# Substitutions at a nanobody's interface with an ABM domain-containing protein

The target was an ABM domain-containing protein, shown here as a sequence that may cover only one domain: MIVDHLKPPYYAVIFTTIMGDNTKGYAETSKRIEALAKQQDGYLGLEFARNEIGITVSYWQSLEAIQNWKNNIEHTEARTLGREQWYKQYQLRICKVEREYGFKK

The starting binder was a nanobody (VHH): EVQLVESGGGLVQPGGSLRLSCAASGRTSNILALAWFRQAPGQEREFVAGIFLRSGITLYADSVRGRFTNSRDNSKNTLYLQMNSLRAEDTAVYYCAARGAGSGGSSSSPEAYDYWGQGTLVTVSS

Residues are numbered sequentially along each chain, not by an antibody numbering scheme. All the complexes were modeled, and all the binding outcomes are predictions drawn from those models rather than measurements.

The site was mostly helical. It ran from the target's Ile73 to Gln85, mixing acidic, hydroxyl-bearing and hydrophobic side chains, with the loop residues Lys24 and Gly25 alongside. In the starting complex, the binder's CDR1 laid Leu32 against the target's Thr76, Glu77 and Thr80. CDR2 covered much of the remaining surface and hydrogen-bonded to Glu77, while Arg99 and Ser107 of CDR3 held the target's Glu84.

Each variant was made from, and compared with, the best design up to that point, called the parent sequence.

## The rim near the target's Gln85 and Glu84

With Leu59 to Asn in CDR2, the nanobody's predicted grip on the target tightened. Leucine had rested against the target's Gln85, whereas asparagine only grazed Gln85 and Asn22. Nearby, the binder's Ile57 gained packing against the target's Lys24, and the binder's Thr58 added a backbone hydrogen bond to that same lysine. The benefit may therefore have come from how the neighboring residues settled, more than from any contact of the asparagine itself. Asn59 was carried forward.

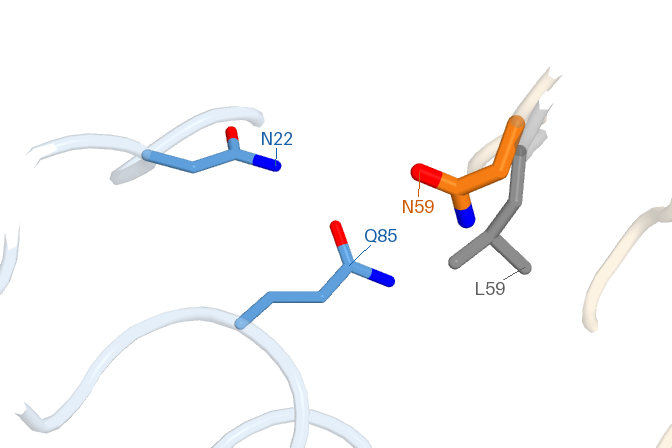
Leu59 to Asn beside the target's Asn22 and Gln85, with the old side chain in gray, the new one in orange and the target's residues in blue. Here and below, any dashes link polar atoms that lie close in one sampled model; some don't hold up in repeat predictions, and the text doesn't count them.

As for Ser106 to Asn in CDR3, this variant was predicted to bind much like the parent sequence. Both side chains merely brushed the target's Glu84. Exchanging one small polar group for another at so peripheral a position apparently offered nothing new, and Ser106 stayed.

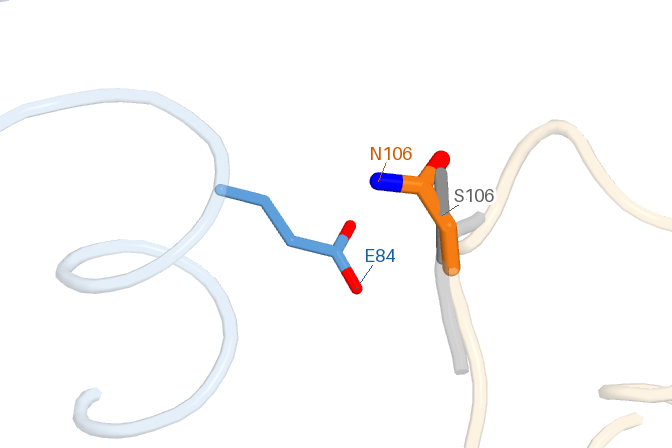
Ser106 to Asn, shown with the target's Glu84.

## The helical face around the target's Glu77

For the Ser55 to Arg variant in CDR2, the computed strength of binding shrank sharply. Serine had hydrogen-bonded to the target's Glu77 through both its backbone and its side chain. Arginine kept only the backbone bond and reached across to the target's Thr29 and Arg32, bringing two positive charges close together. The binder's Ile57 also lost its packing on Lys24. A long cationic side chain probably suited this spot poorly in both size and charge, and it was not kept.

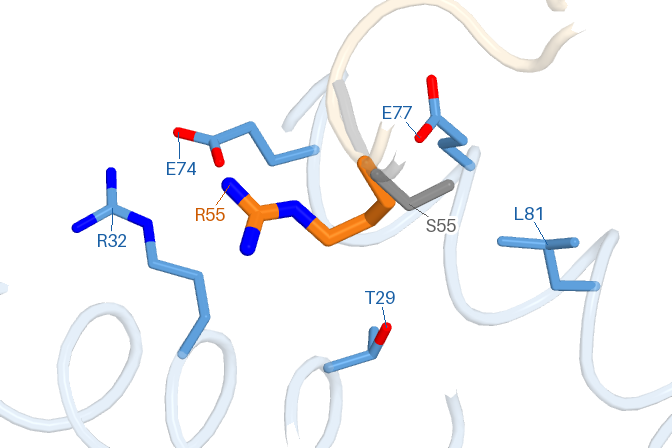
Ser55 to Arg among the target's Thr29, Arg32, Glu74, Glu77 and Leu81.

Introduced into CDR3, Ala101 to Tyr was a large setback for predicted binding. Alanine had made only faint contact with the target's Ile73 and Thr76, and tyrosine packed against both. The binder's Arg54 gained packing on Glu77, but its Leu32 lost packing on Thr76. The ring may have competed with CDR1 for the same surface, a reminder that extra contact at one position can cost contact at another. Ala101 was retained.

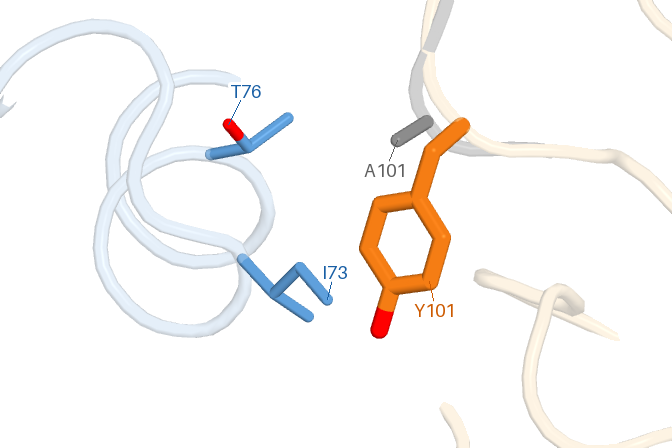
Ala101 to Tyr next to the target's Ile73 and Thr76.

Taken on its own, Phe52 to Leu in CDR2 appeared to disfavor binding strongly in the prediction. Phenylalanine had lain across the target's Glu77, Thr80 and Leu81, at the center of the site. The leucine variant could not be placed on the target with confidence, so its contacts are unknown. Because leucine is also hydrophobic, the likely lesson was that this patch needed the breadth or flat shape of the ring. Phe52 stayed.

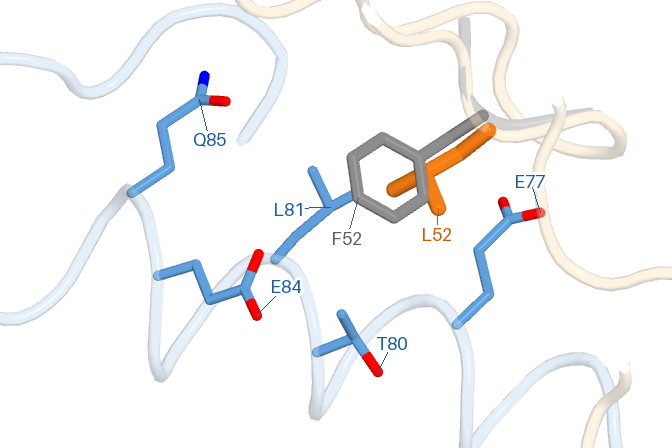
Phe52 to Leu, with the target's Glu77, Thr80, Leu81, Glu84 and Gln85.

## The edges of CDR2 and CDR3

When Asn59 to Phe was combined with Ser106 to Gln, the modeled grip neither tightened nor loosened appreciably. Phe59 skimmed the target's Gln85 and no longer reached Asn22, while Gln106 touched Glu84 as lightly as serine had. The binder's Thr58 lost its backbone hydrogen bond to Lys24. Both positions seemed tolerant, although opposing effects could have canceled within the pair. The parent sequence was unchanged.

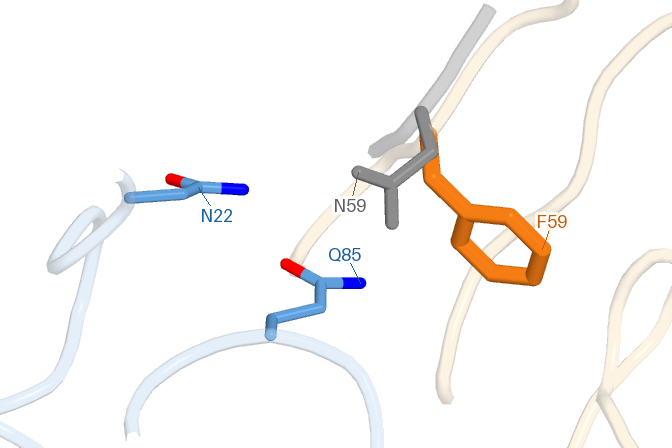
Asn59 to Phe near the target's Asn22 and Gln85.

In the case of Leu53 to Gln in CDR2, the nanobody was predicted to bind more loosely. Leucine had been in marginal contact with the target's Glu77, and the glutamine variant formed a backbone hydrogen bond to it. However, the binder's Ile57 lost its packing on the target's Lys24, and Thr58 lost its backbone bond there. The substitution may have nudged the loop, and a backbone bond does not in itself require a polar side chain. Leu53 was kept.

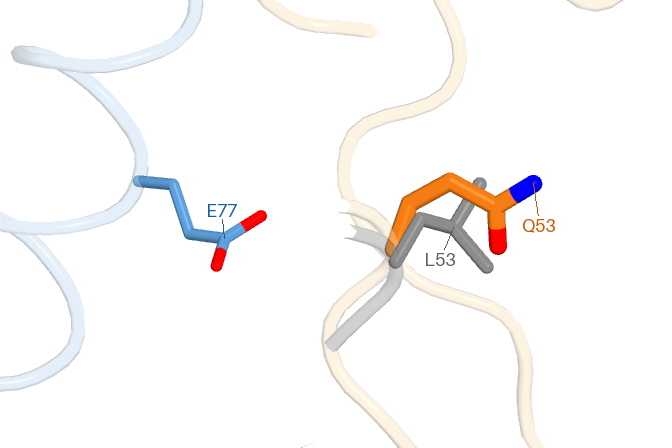
Leu53 to Gln beside the target's Glu77.

## The surface from the target's Ile73 to Gln85

For the variant pairing Leu32 to Tyr in CDR1 with Arg54 to Lys in CDR2, the predicted strength of binding grew. In the parent sequence, Leu32 had packed against the target's Ile73, Thr76 and Glu77. Tyrosine kept those contacts and extended to Thr80, where it both packed and made a hydrogen bond. Lys54 gave up arginine's packing on Ile73 but formed a salt bridge with Glu74, while preserving the backbone bond to Glu77.

These gains apparently outweighed the loss of the contacts that the binder's Ile57 and Thr58 had made with the target's Lys24. Either substitution, or both, could have been responsible, and both entered the parent sequence.

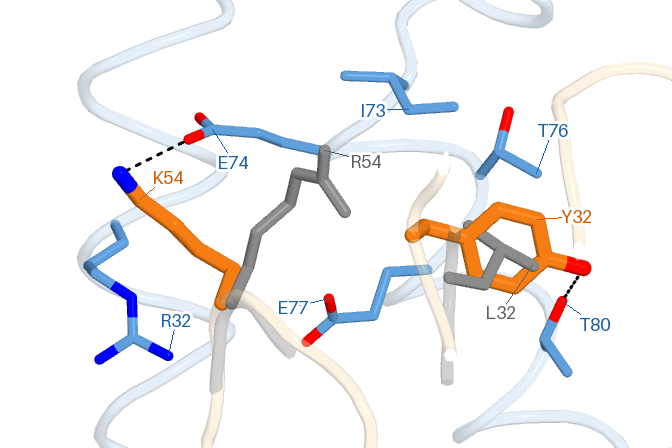
Leu32 to Tyr and Arg54 to Lys, with the target's Arg32, Ile73, Glu74, Thr76, Glu77 and Thr80.

Introduced together, Tyr32 to Leu and Asn59 to Val were a major setback for computed binding. The restored leucine packed on the target's Thr76, Glu77 and Thr80, but lacked tyrosine's contact with Ile73 and its hydrogen bond to Thr80. Asn59 had by now formed a hydrogen bond to the target's Gln85, which valine only grazed. The binder's Lys54 also lost its salt bridge, though it gained packing on Glu77, and Thr58 regained a hydrogen bond to Lys24. Losing several polar contacts plausibly explained the decline, but the blame could not be assigned to one substitution. Neither was kept.

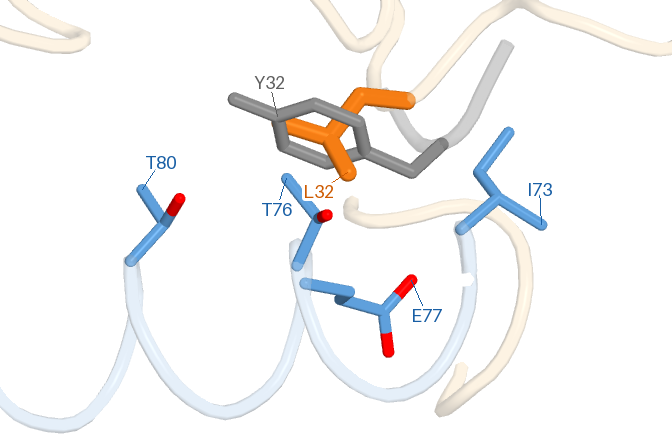
Tyr32 to Leu against the target's Ile73, Thr76, Glu77 and Thr80.

By itself, Ser106 to Arg appeared to be neutral for predicted binding. A positive charge near the target's Glu84 might have been expected to help, yet arginine made the same glancing contact as serine and formed no salt bridge. As with asparagine and glutamine, the side chain probably had little opportunity to engage the target. Ser106 remained.

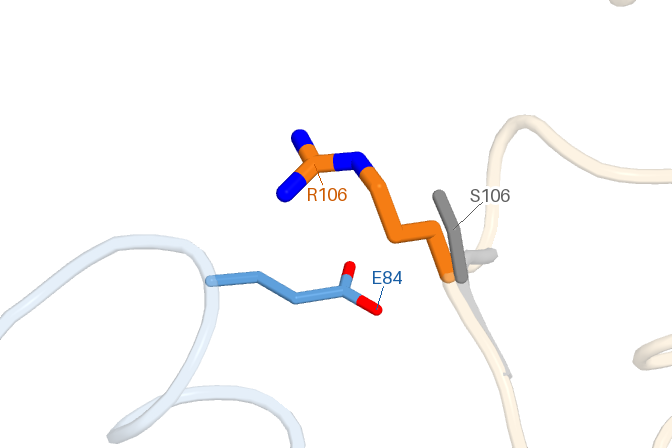
Ser106 to Arg, shown with the target's Glu84.

## The binder's loops along the target helix

The modeled grip of the Lys54 to Pro variant loosened greatly. Lysine's packing and salt bridge with the target's Glu74 disappeared, as did its backbone hydrogen bond to Glu77, which proline hardly contacted. The nanobody shifted on the target. Its Tyr32 lost both contacts with Thr80, and its Leu53 lost a backbone bond to Glu77 that had been present in the parent sequence. Proline has no backbone NH to donate and restricts the shape of a loop, so it probably disrupted the way CDR2 cradled Glu77. It was discarded.

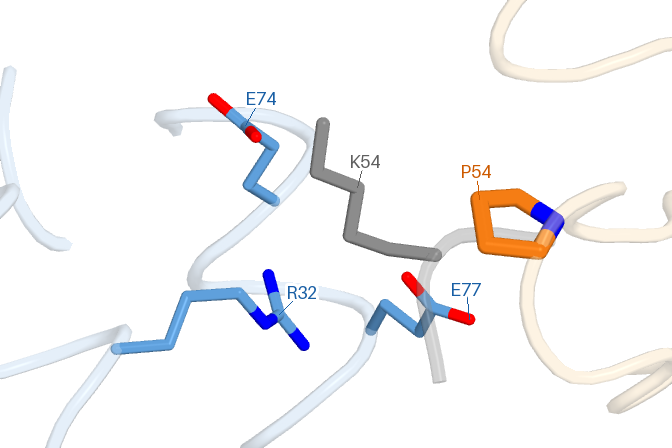
Lys54 to Pro near the target's Arg32, Glu74 and Glu77.

With Phe52 to Asn and Leu53 to Glu together, the nanobody was predicted to bind far more loosely, and no reliable binding arrangement emerged. The pair removed the ring that had covered the target's Glu77, Thr80 and Leu81, and put a negative charge at a position whose backbone had bonded to the acidic Glu77. Either could have been harmful, and each position had already fared poorly when changed alone. The parent sequence stood.

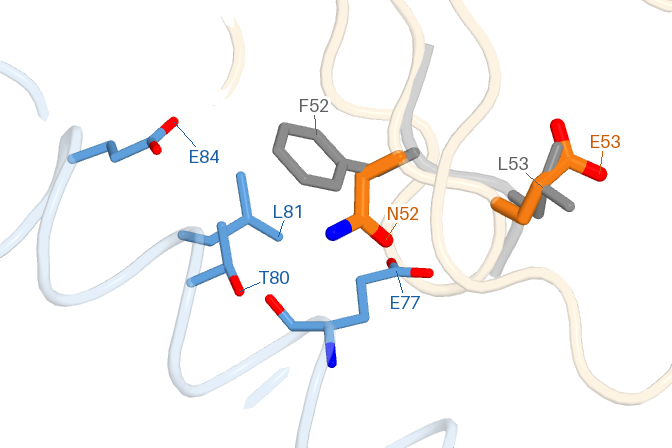
The Phe52 to Asn and Leu53 to Glu variant laid onto the parent's pose, with the target's Glu77, Thr80, Leu81 and Glu84.

For the Gly105 to Leu variant in CDR3, the expected strength of binding fell steeply, and the modeled complex was too uncertain to interpret. Glycine had scarcely touched the target's Glu84, so its contacts did not explain the result. It may have allowed a backbone conformation that CDR3 needed and leucine could not readily adopt. Gly105 was retained.

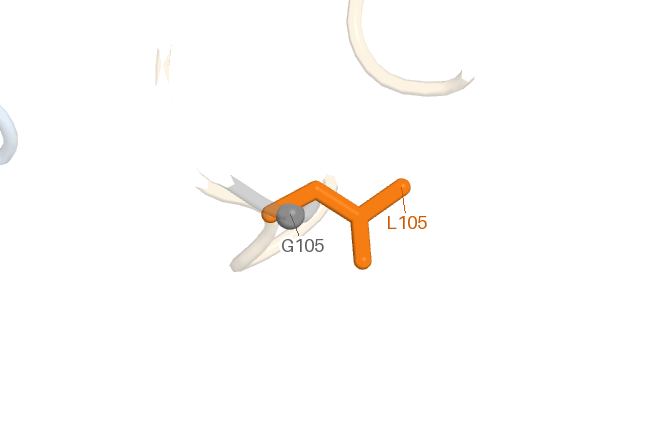
The Gly105 to Leu variant laid onto the parent's pose, with no target residue close enough to be drawn.

Introduced into CDR1, Tyr32 to Arg was a severe setback for predicted binding and left no trustworthy placement of the nanobody. Tyrosine had spanned the target's Ile73, Thr76, Glu77 and Thr80. Despite the acidic residues nearby, a flexible, charged side chain was probably a poor replacement on a surface where both leucine and tyrosine had packed. Tyr32 stayed.

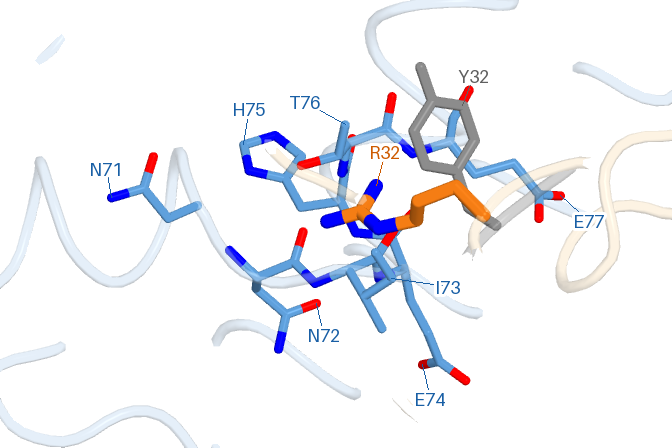
The Tyr32 to Arg variant laid onto the parent's pose, beside the target's residues Asn71 through Glu77.

## CDR2 beside the target's Glu74 and Glu77

As a lone substitution, Lys54 to Phe appeared to favor binding in the model. Phenylalanine gave up the salt bridge with the target's Glu74, but packed against Ile73, Glu74 and Glu77, where lysine had packed only against Glu74. Unlike proline, it preserved the backbone hydrogen bond to Glu77. Glutamates have nonpolar stems, and covering these along with an isoleucine was probably worth more than the charge pair. Phe54 joined the parent sequence.

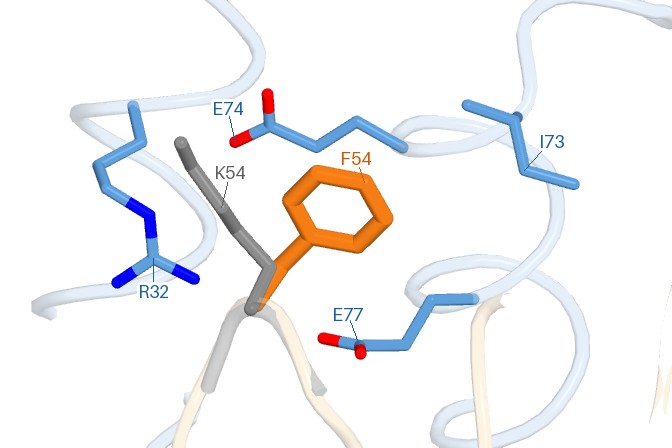
Lys54 to Phe, with the target's Arg32, Ile73, Glu74 and Glu77.

With Ser55 to Asn, the predicted grip on the target loosened. Asparagine made both backbone and side-chain hydrogen bonds to the target's Glu77, just as serine had, so the contacts offered no clear explanation. Taken with the arginine result, this suggested that the position preferred the compact size and bonding geometry of serine. Ser55 was kept.

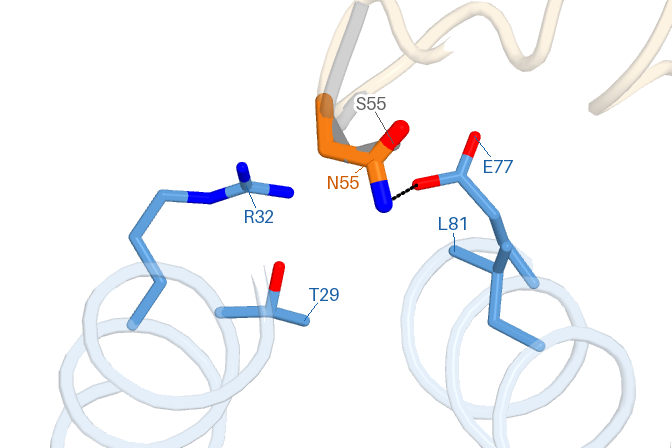
Ser55 to Asn among the target's Thr29, Arg32, Glu77 and Leu81.

## What the predictions favored at this site

The best design overall carried Leu32 to Tyr, Arg54 to Phe and Leu59 to Asn. Its interface was modeled with confidence, and it was predicted to bind far better than the starting nanobody.

Its sequence was: EVQLVESGGGLVQPGGSLRLSCAASGRTSNIYALAWFRQAPGQEREFVAGIFLFSGITNYADSVRGRFTNSRDNSKNTLYLQMNSLRAEDTAVYYCAARGAGSGGSSSSPEAYDYWGQGTLVTVSS

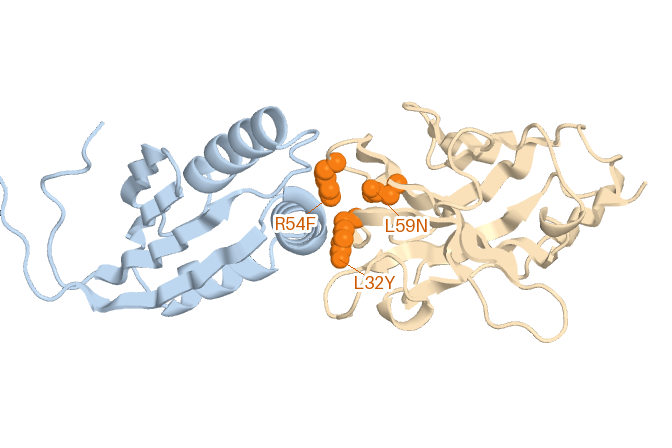
The whole final complex, with the target in pale blue, the binder in pale orange and the side chains that differ from the start as orange spheres.

The predictions favored aromatic rings along the target's helix. The binder's Phe52 covered Glu77, Thr80 and Leu81, its Phe54 covered Ile73, Glu74 and Glu77, and its Tyr32 stretched from Ile73 to a hydrogen bond with Thr80. The target's Glu77 was the polar hub, bonded by the backbone of binder residues 53 to 55 and by the small hydroxyl of Ser55.

Toward the rim, the binder's Asn59 hydrogen-bonded to the target's Gln85, and Ile57 packed on Gly25 and Leu81. The binder's Arg99 and Ser107 held Glu84, with Arg99 also lying near the target's like-charged Arg83. Positions 57, 99 and 107 were never varied, so their preferences remained untested, while position 106 accepted every polar side chain tried.

The predictions disfavored giving up the ring at binder position 52, placing arginine at 32 or proline at 54, replacing Leu53 with a polar residue, and enlarging Ser55, Ala101 or Gly105. Although the site was rich in glutamates, the models favored well-fitted packing and an intact hydrogen-bonding loop over simply adding positive charge.